Engineer: This site is a helical surface where small polar residues and charges lie among leucines and alanines. How does a binder cover the greasy parts and still satisfy the polar ones?

The target is a STAS domain-containing protein from Jatrophihabitans: MAASAPHEHRPAEAVPFVGVEVATLSADHLRASLRVTGTVLPSSAPMLTSVLRTHLASGRRYLRVDLAAASVTDPEVIQTLVAARRSVSALGGMLVFDNAGPRVVDAIRRATLYVRADQLTSAS

The starting nanobody, numbered sequentially like the target: QVQLQESGGGLVQAGDSLRLSCTTSGSTSSLYIRGWFRQAPGEEREFGASISNDGSTDYADSVKGRFTISRDNAKNTVYLQMNSLKAEDTAVYYCAAGYSLFGGRESDYNYWGQGTQVTVSS

Predicted structure:
């Protein structure tokens, strides 16, 4: 049901436009490809999280998210992407971000290196 | 940047009920998962319950049917209703929040409260 009414309302200033879309480009029983369009803000990041959860609930474990049409620079949003990647990995799957900007790439790299370093120092 | 404050702990008798509250402040918009963990003396901290932004909940087997996690988004508050309390429920209870898709492990959470003591006497 289209509860979000991007159109129909009233005077223009009454409802701020939320310009983020998450679209499923393709899916099969194990994989899904998604595209994010727009500037992802902390307030809209949970929408991406919810879509990812829906695919996982359907049994998918290999997810690709195309960020070519998205802007992801807010540190909290980037933390959401890193956490989502970790969550999918914990299920034995993989979450890949295509066309990610340098902040996202750096954050994923740091998260990977930090986990490995911590495992080495706390292996008792 | 995110602060969690637990309240509602105390001393109760076995069979009693108690409700814990956890208020979240700061940059909370992107948080997705909230949870409660507990740590008995000499034990490792263990998962109790979690709730996601879409309202989905999960519980450890040891508390299923007795504990209910819920939230009030307008107040940025998460509750743990604990019924039919037992002596083995005695622990420090910790509220936690994070960005993960789901919660059941400590690593799913980015922010932690200071904890509130619950003591259940027989």
């Amino acid at each position: 049901m289209a509860a979000s009414a991007p159109h129909e309302h009233r005077p223009a200033e009454a409802v701020p436009f939320v310009g983020v879309e998450v679209a499923t480009l393709s899916a099969d029983h194990l994989r899904a490809s998604l595209r994010v369009t727009g500037t992802v803000l902390p307030s809209s990041a949970p929408m991406l999280t919810s879509v990812l959860r829906t695919h996982l609930a359907s049994g998918r474990r290999y997810l690709r998210v195309d960020l070519a049409a998205a802007s992801v620079t807010d540190p909290e949003v980037i933390q959401t992407l890193v956490a989502a990647r970790r969550s999918v990995s914990a299920l034995g799957g993989m979450l890949v971000f295509d066309n990610a900007g340098p902040r996202v790439v750096d954050a994923i790299r740091r998260a990977t290196l930090y986990v490995r370093a911590d495992q080495l120092t706390s292996a008792s | 940047q995110v602060q969690l404050q637990e309240s509602g702990g105390g001393l109760v008798q076995a069979g009693d009920s108690l409700r814990l509250s956890c208020t979240t402040s700061g940059s909370t918009s992107s948080l997705y998962i909230r949870g409660w963990f507990r740590q008995a003396p000499g034990e490792e901290r263990e998962f109790g319950a979690s709730i996601s932004n879409d309202g989905s909940t999960d519980y450890a087997d040891s508390v299923k049917g007795r504990f209910t996690i819920s939230r009030d988004n307008a107040k940025n508050t998460v509750y743990l209703q604990m019924n039919s309390l037992k002596a083995e429920d005695t622990a420090v209870y910790y509220c936690a929040a994070g960005y993960s898709l789901f919660g059941g492990r400590e690593s799913d959470y980015n922010y932690w409260g200071q904890g509130t003591q619950v003591t259940v006497s027989s």

Analyst: Every structure and binding effect here is computed, not measured. At the start, the binder's CDR1 lies along target P42 to R53 and also reaches E76. In CDR2, D54 and S56 engage target R53. In CDR3, Y99 rests on target Q79 and T80, while L101 and F102 cover the stretch around L52, L56, S87 and L91.

Engineer: The first trial is N53→W, in CDR2. Does it at least match the starting design?

Analyst: No, it is predicted to fall far short. Binder N53 only grazes target P46, and with tryptophan the complex has no reliable placement. Aromatic rings often stack well on proline, but this one may be too bulky here.

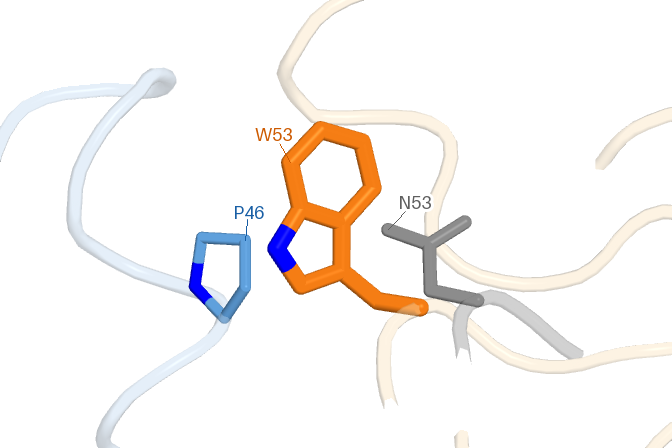
Binder N53→W beside target P46, with the old side chain gray, the new one orange and target residues blue. Throughout, dashed lines are the polar contacts of just the one model drawn; the text goes by what most predictions agree on, which may be fewer bonds.

Engineer: Does Y32→F/D54→V leave binding better or worse?

Analyst: Much worse, by prediction, with no dependable pose. In CDR1, Y32 lies against target P46, T49 and R53 and hydrogen-bonds to S50 and R53, while D54 forms a salt bridge to R53. Removing both hydroxyl and charge may leave those polar groups unsatisfied, though neither swap is isolated.

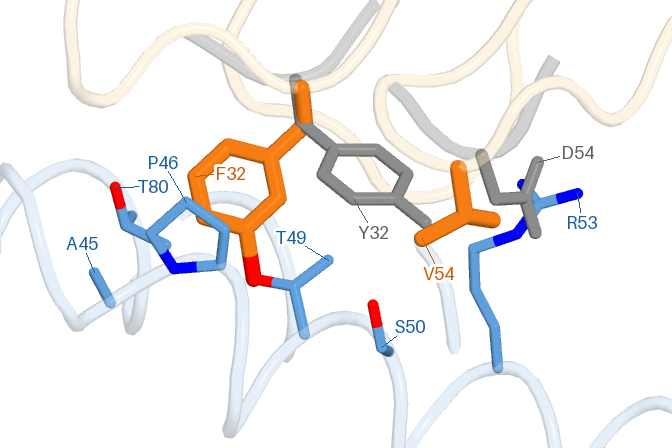
Binder Y32→F/D54→V near target P46, T49, S50 and R53.

Engineer: Predict the effect of N53→Y/S56→R on complex formation.

Analyst: It is predicted to be favoured, so this becomes the current lead. Binder Y53 settles against target P46. Binder R56 gives up serine's hydrogen bond to target R53, lies along that arginine instead and hydrogen-bonds to target T54. The new packing apparently outweighs the neighbouring positive charges and the loss of Y32's hydrogen bonds and D54's salt bridge. The swaps share the credit.

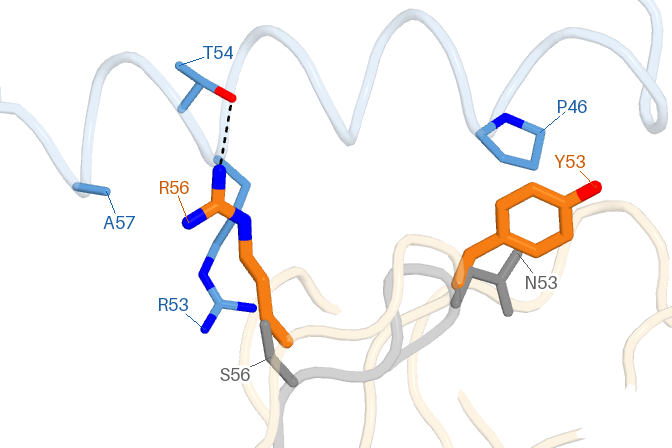
Binder N53→Y/S56→R with target P46, R53, T54 and A57.

Engineer: True or false: Y53→R/Y99→F and the current lead should bind about equally.

Analyst: False; the variant is predicted to bind far worse. The binder's new arginine still touches target P46. F99 keeps target Q79 but loses T80, and binder Y32 comes away from target S50. The missing ring at 53 or hydroxyl at 99 could matter, but these modest contact changes hardly explain so large a drop.

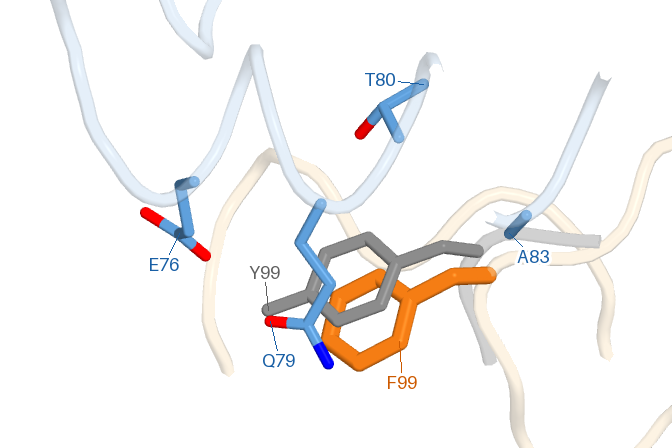
Binder Y99→F beside target E76, Q79, T80 and A83.

Engineer: Is binding worse or better with Y99→N/L101→H?

Analyst: Far worse in the model, which finds no convincing arrangement. Asparagine offers less surface to target Q79 and T80, and polar histidine replaces a leucine nestled against target T49, A84 and S87. Either could undermine CDR3's fit.

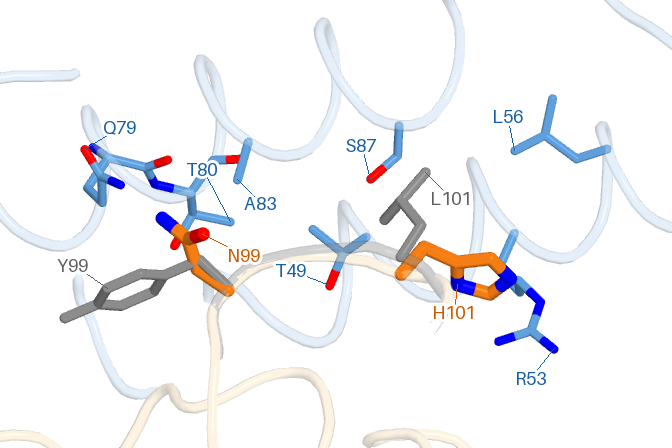
Binder Y99→N/L101→H laid onto the earlier design's pose, near target T49, Q79, T80 and S87.

Engineer: Would you keep or drop Y53→F/S100→Q?

Analyst: Drop it; predicted binding suffers badly. Binder F53 still meets target P46. In CDR3, S100 only brushes target A83 and S87, whereas Q100 packs against A83 and hydrogen-bonds to S87. Binder S29 also gains a hydrogen bond to target P42's backbone. The contacts look richer, so they don't account for the loss.

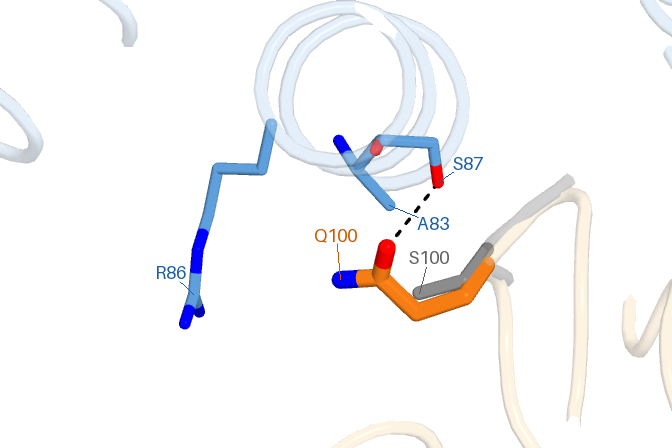
Binder S100→Q beside target A83, R86 and S87.

Engineer: I need something at least as good as the current lead. Does S30→G clear that bar?

Analyst: Yes, it is predicted to roughly match it, so the lead stays unchanged. In CDR1, glycine keeps the backbone hydrogen bond to target P42 but loses serine's packing there and its hydrogen bond to target E76. Binder Y99 now touches and hydrogen-bonds to E76, which may compensate.

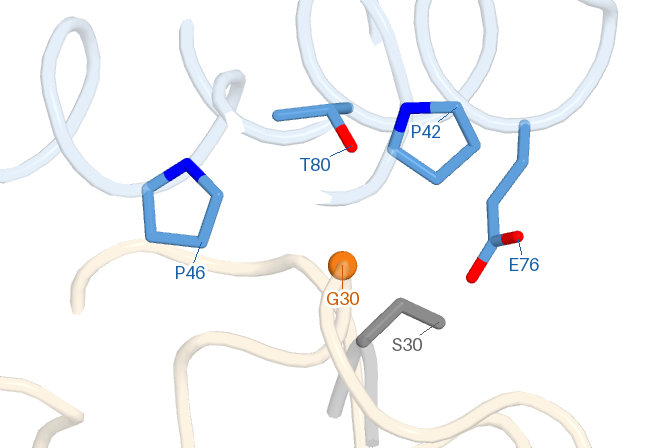
Binder S30→G with target P42, P46, E76 and T80.

Engineer: Tell me whether Y99→F/S100→I helps or hurts.

Analyst: It is expected to hurt greatly, leaving no trustworthy pose. The ring over target Q79 and T80 loses its hydroxyl, and a branched side chain replaces a small one near target A83 and S87. Crowding is plausible. Both trials containing F99 fare poorly, but each includes another swap.

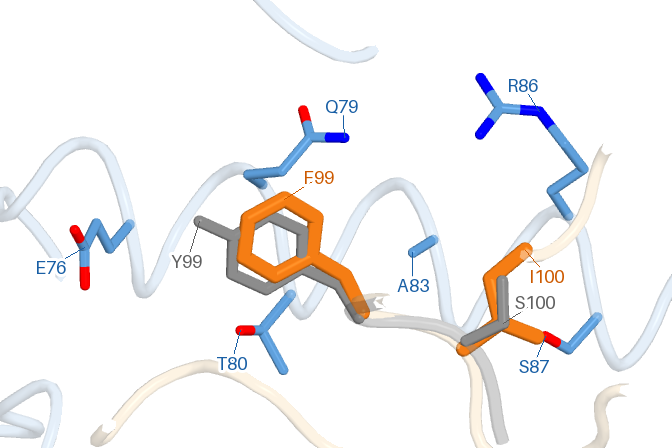
Binder Y99→F/S100→I laid onto the earlier design's pose, near target Q79, T80, A83 and S87.

Engineer: What does Y53→S/R56→S do to complex formation?

Analyst: It is predicted to be strongly disfavoured. Binder S53 makes no lasting contact where tyrosine covered target P46. Binder S56 only skims target R53, and the hydrogen bond to T54 is gone. Relieving the like charges apparently cannot repay the lost reach at these positions.

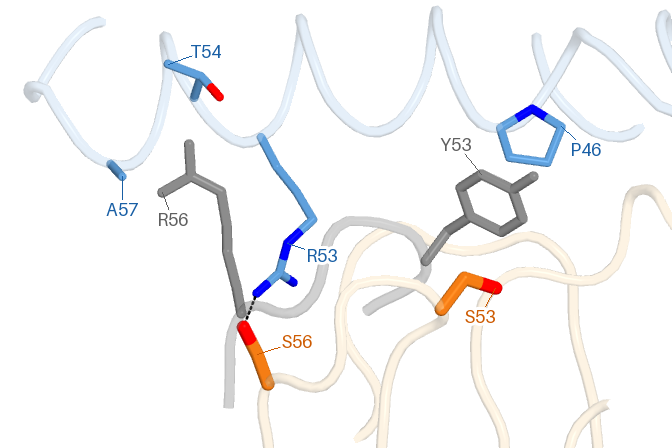
Binder Y53→S/R56→S with target P46, R53, T54 and A57.

Engineer: Claim: S27→D/F102→G should bind about as well as the current lead. True or false?

Analyst: False; computed binding is much worse, and the placement is uncertain. Binder S27, in CDR1, only just reaches target E76, so aspartate could bring acid near acid. Glycine removes the ring covering target R53, L56 and L91. Repulsion and lost hydrophobic cover are both candidates.

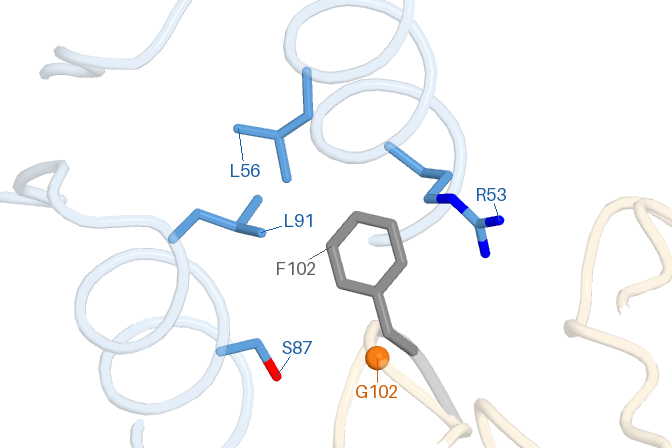
Binder F102→G laid onto the earlier design's pose, near target R53, L56, S87 and L91.

Engineer: With Y32→W/Y99→P, is binding worse or better?

Analyst: Much worse, according to the prediction, with no credible docking. Tryptophan may crowd target T49, S50 and R53, where Y32 sits. Proline removes the ring from target Q79 and T80 and could distort CDR3. Their effects can't be separated.

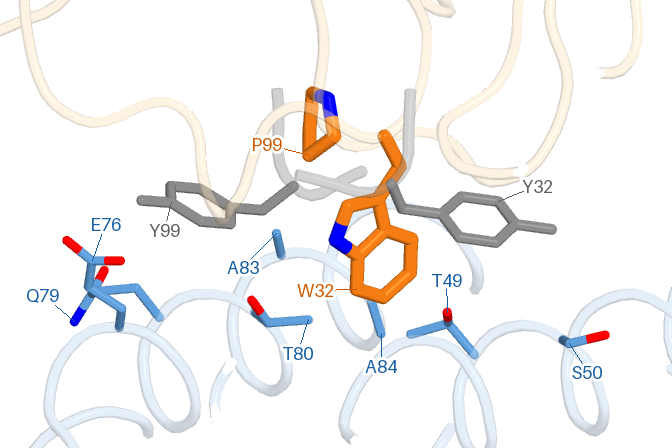
Binder Y32→W/Y99→P near target T49, S50, Q79 and T80.

Engineer: Keep or drop L101→I?

Analyst: Keep it; predicted binding improves, making this the current lead. Isoleucine retains leucine's contacts with target T49, A84 and S87 and the backbone hydrogen bonds to R53 and S87. It adds packing against R53 and L56, and binder D54 gains a hydrogen bond to target S50. The two residues are the same size, so branching nearer the backbone probably suits this hollow better.

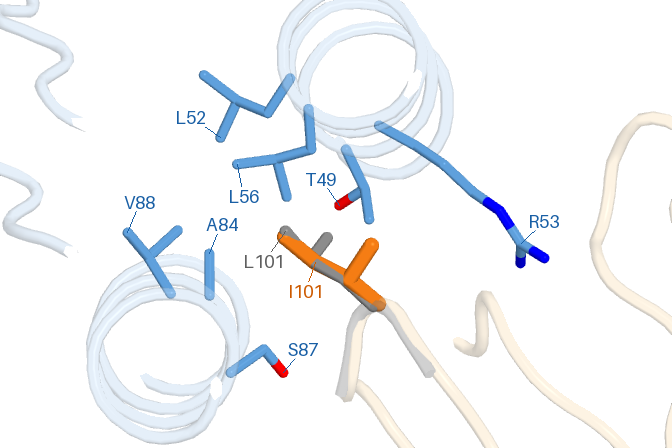
Binder L101→I among target T49, R53, L56, A84 and S87.

Engineer: Does I101→W at least equal the current lead?

Analyst: No, it is predicted to fall well short. Tryptophan additionally reaches target L52 and V88, but loses the backbone hydrogen bond to R53, and the binder shifts. Binder F102 gains target S87, and S30 gains a hydrogen bond to P42's backbone. However, S30 loses its P42 packing and E76 hydrogen bond, and Y32 leaves target P46. The large ring seems to fit only by displacing CDR1.

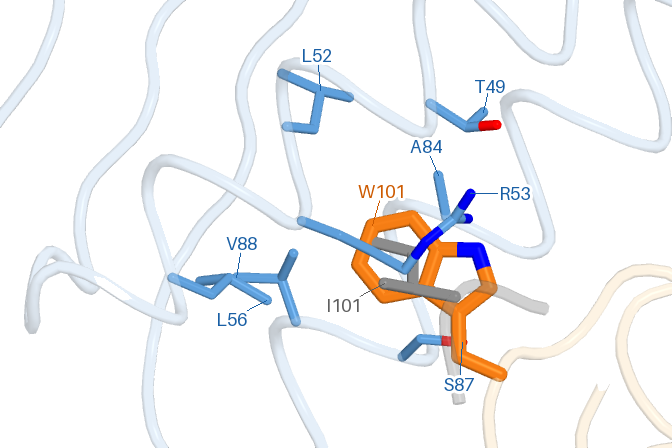
Binder I101→W among target L52, R53, L56, S87 and V88.

Engineer: Does S30→G/S100→G leave binding better or worse?

Analyst: Better, by prediction, so it becomes the current lead. Binder G30 gives up target P42 and hydrogen-bonds to E76 through its backbone. G100 only lightly touches target T49, A83 and S87, while binder D108 gains a hydrogen bond to S87. Glycine may let the loops settle more comfortably. S30→G alone was neutral, which hints at a role for G100, but that comparison predates I101.

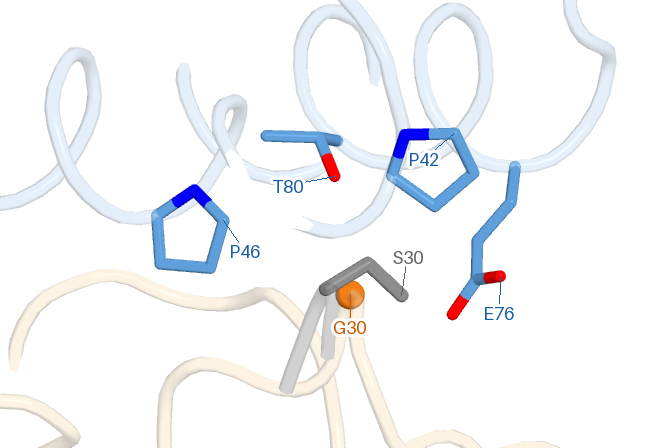
Binder S30→G beside target P42, P46, E76 and T80.

Engineer: Predict how S29→Y/I101→Y affects complex formation.

Analyst: It is predicted to be heavily disfavoured, without a well-defined pose. Binder S29 rests on target S43, and I101 fills the hollow between target T49, L56 and A84. Tyrosine may overfill that hollow, as tryptophan seems to, though the CDR1 swap could also contribute.

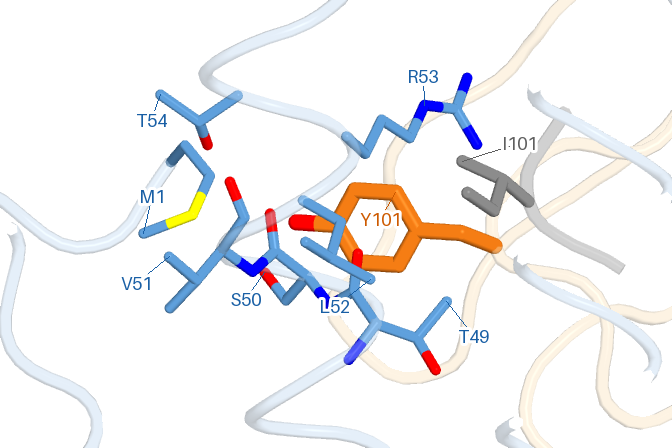
Binder I101→Y laid onto the earlier design's pose, near target T49, S50, L52 and R53.

Engineer: Which design comes out best overall?

Analyst: The one carrying S30→G/N53→Y/S56→R/S100→G/L101→I. It is predicted to bind far better than the start, with a confidently modelled interface.

Its sequence is: QVQLQESGGGLVQAGDSLRLSCTTSGSTSGLYIRGWFRQAPGEEREFGASISYDGRTDYADSVKGRFTISRDNAKNTVYLQMNSLKAEDTAVYYCAAGYGIFGGRESDYNYWGQGTQVTVSS

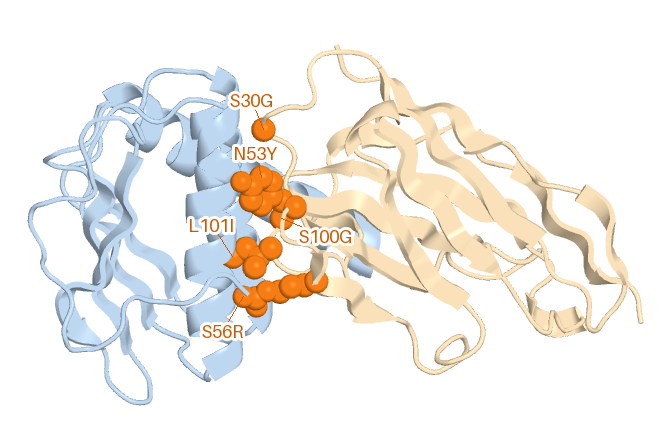
The whole final complex, with the target pale blue, the binder pale orange and side chains that differ from the start as orange spheres.

Engineer: So what does this target want from a binder?

Analyst: The predictions favour a medium, branched hydrophobe at binder 101, its backbone bonded to target R53 and S87, with F102 covering target L56 and L91. They favour tyrosines at 32, 53 and 99, lying against the target's P46 to R53 stretch and its E76, Q79 and T80, though the evidence there comes mostly from paired swaps.

Polar partners complete the modelled interface: binder D54 with target S50, R56 with T54, D58 with R53, R105 with A90's backbone and D108 with S87. Small residues suit binder 30 and 100, with glycines at both in the best design.

The predictions argue against tryptophan at binder 53 or 101 and, less directly, against enlarging 100 or stripping the interface rings. Extra contacts alone are a poor guide, since some variants gain them and still lose predicted affinity.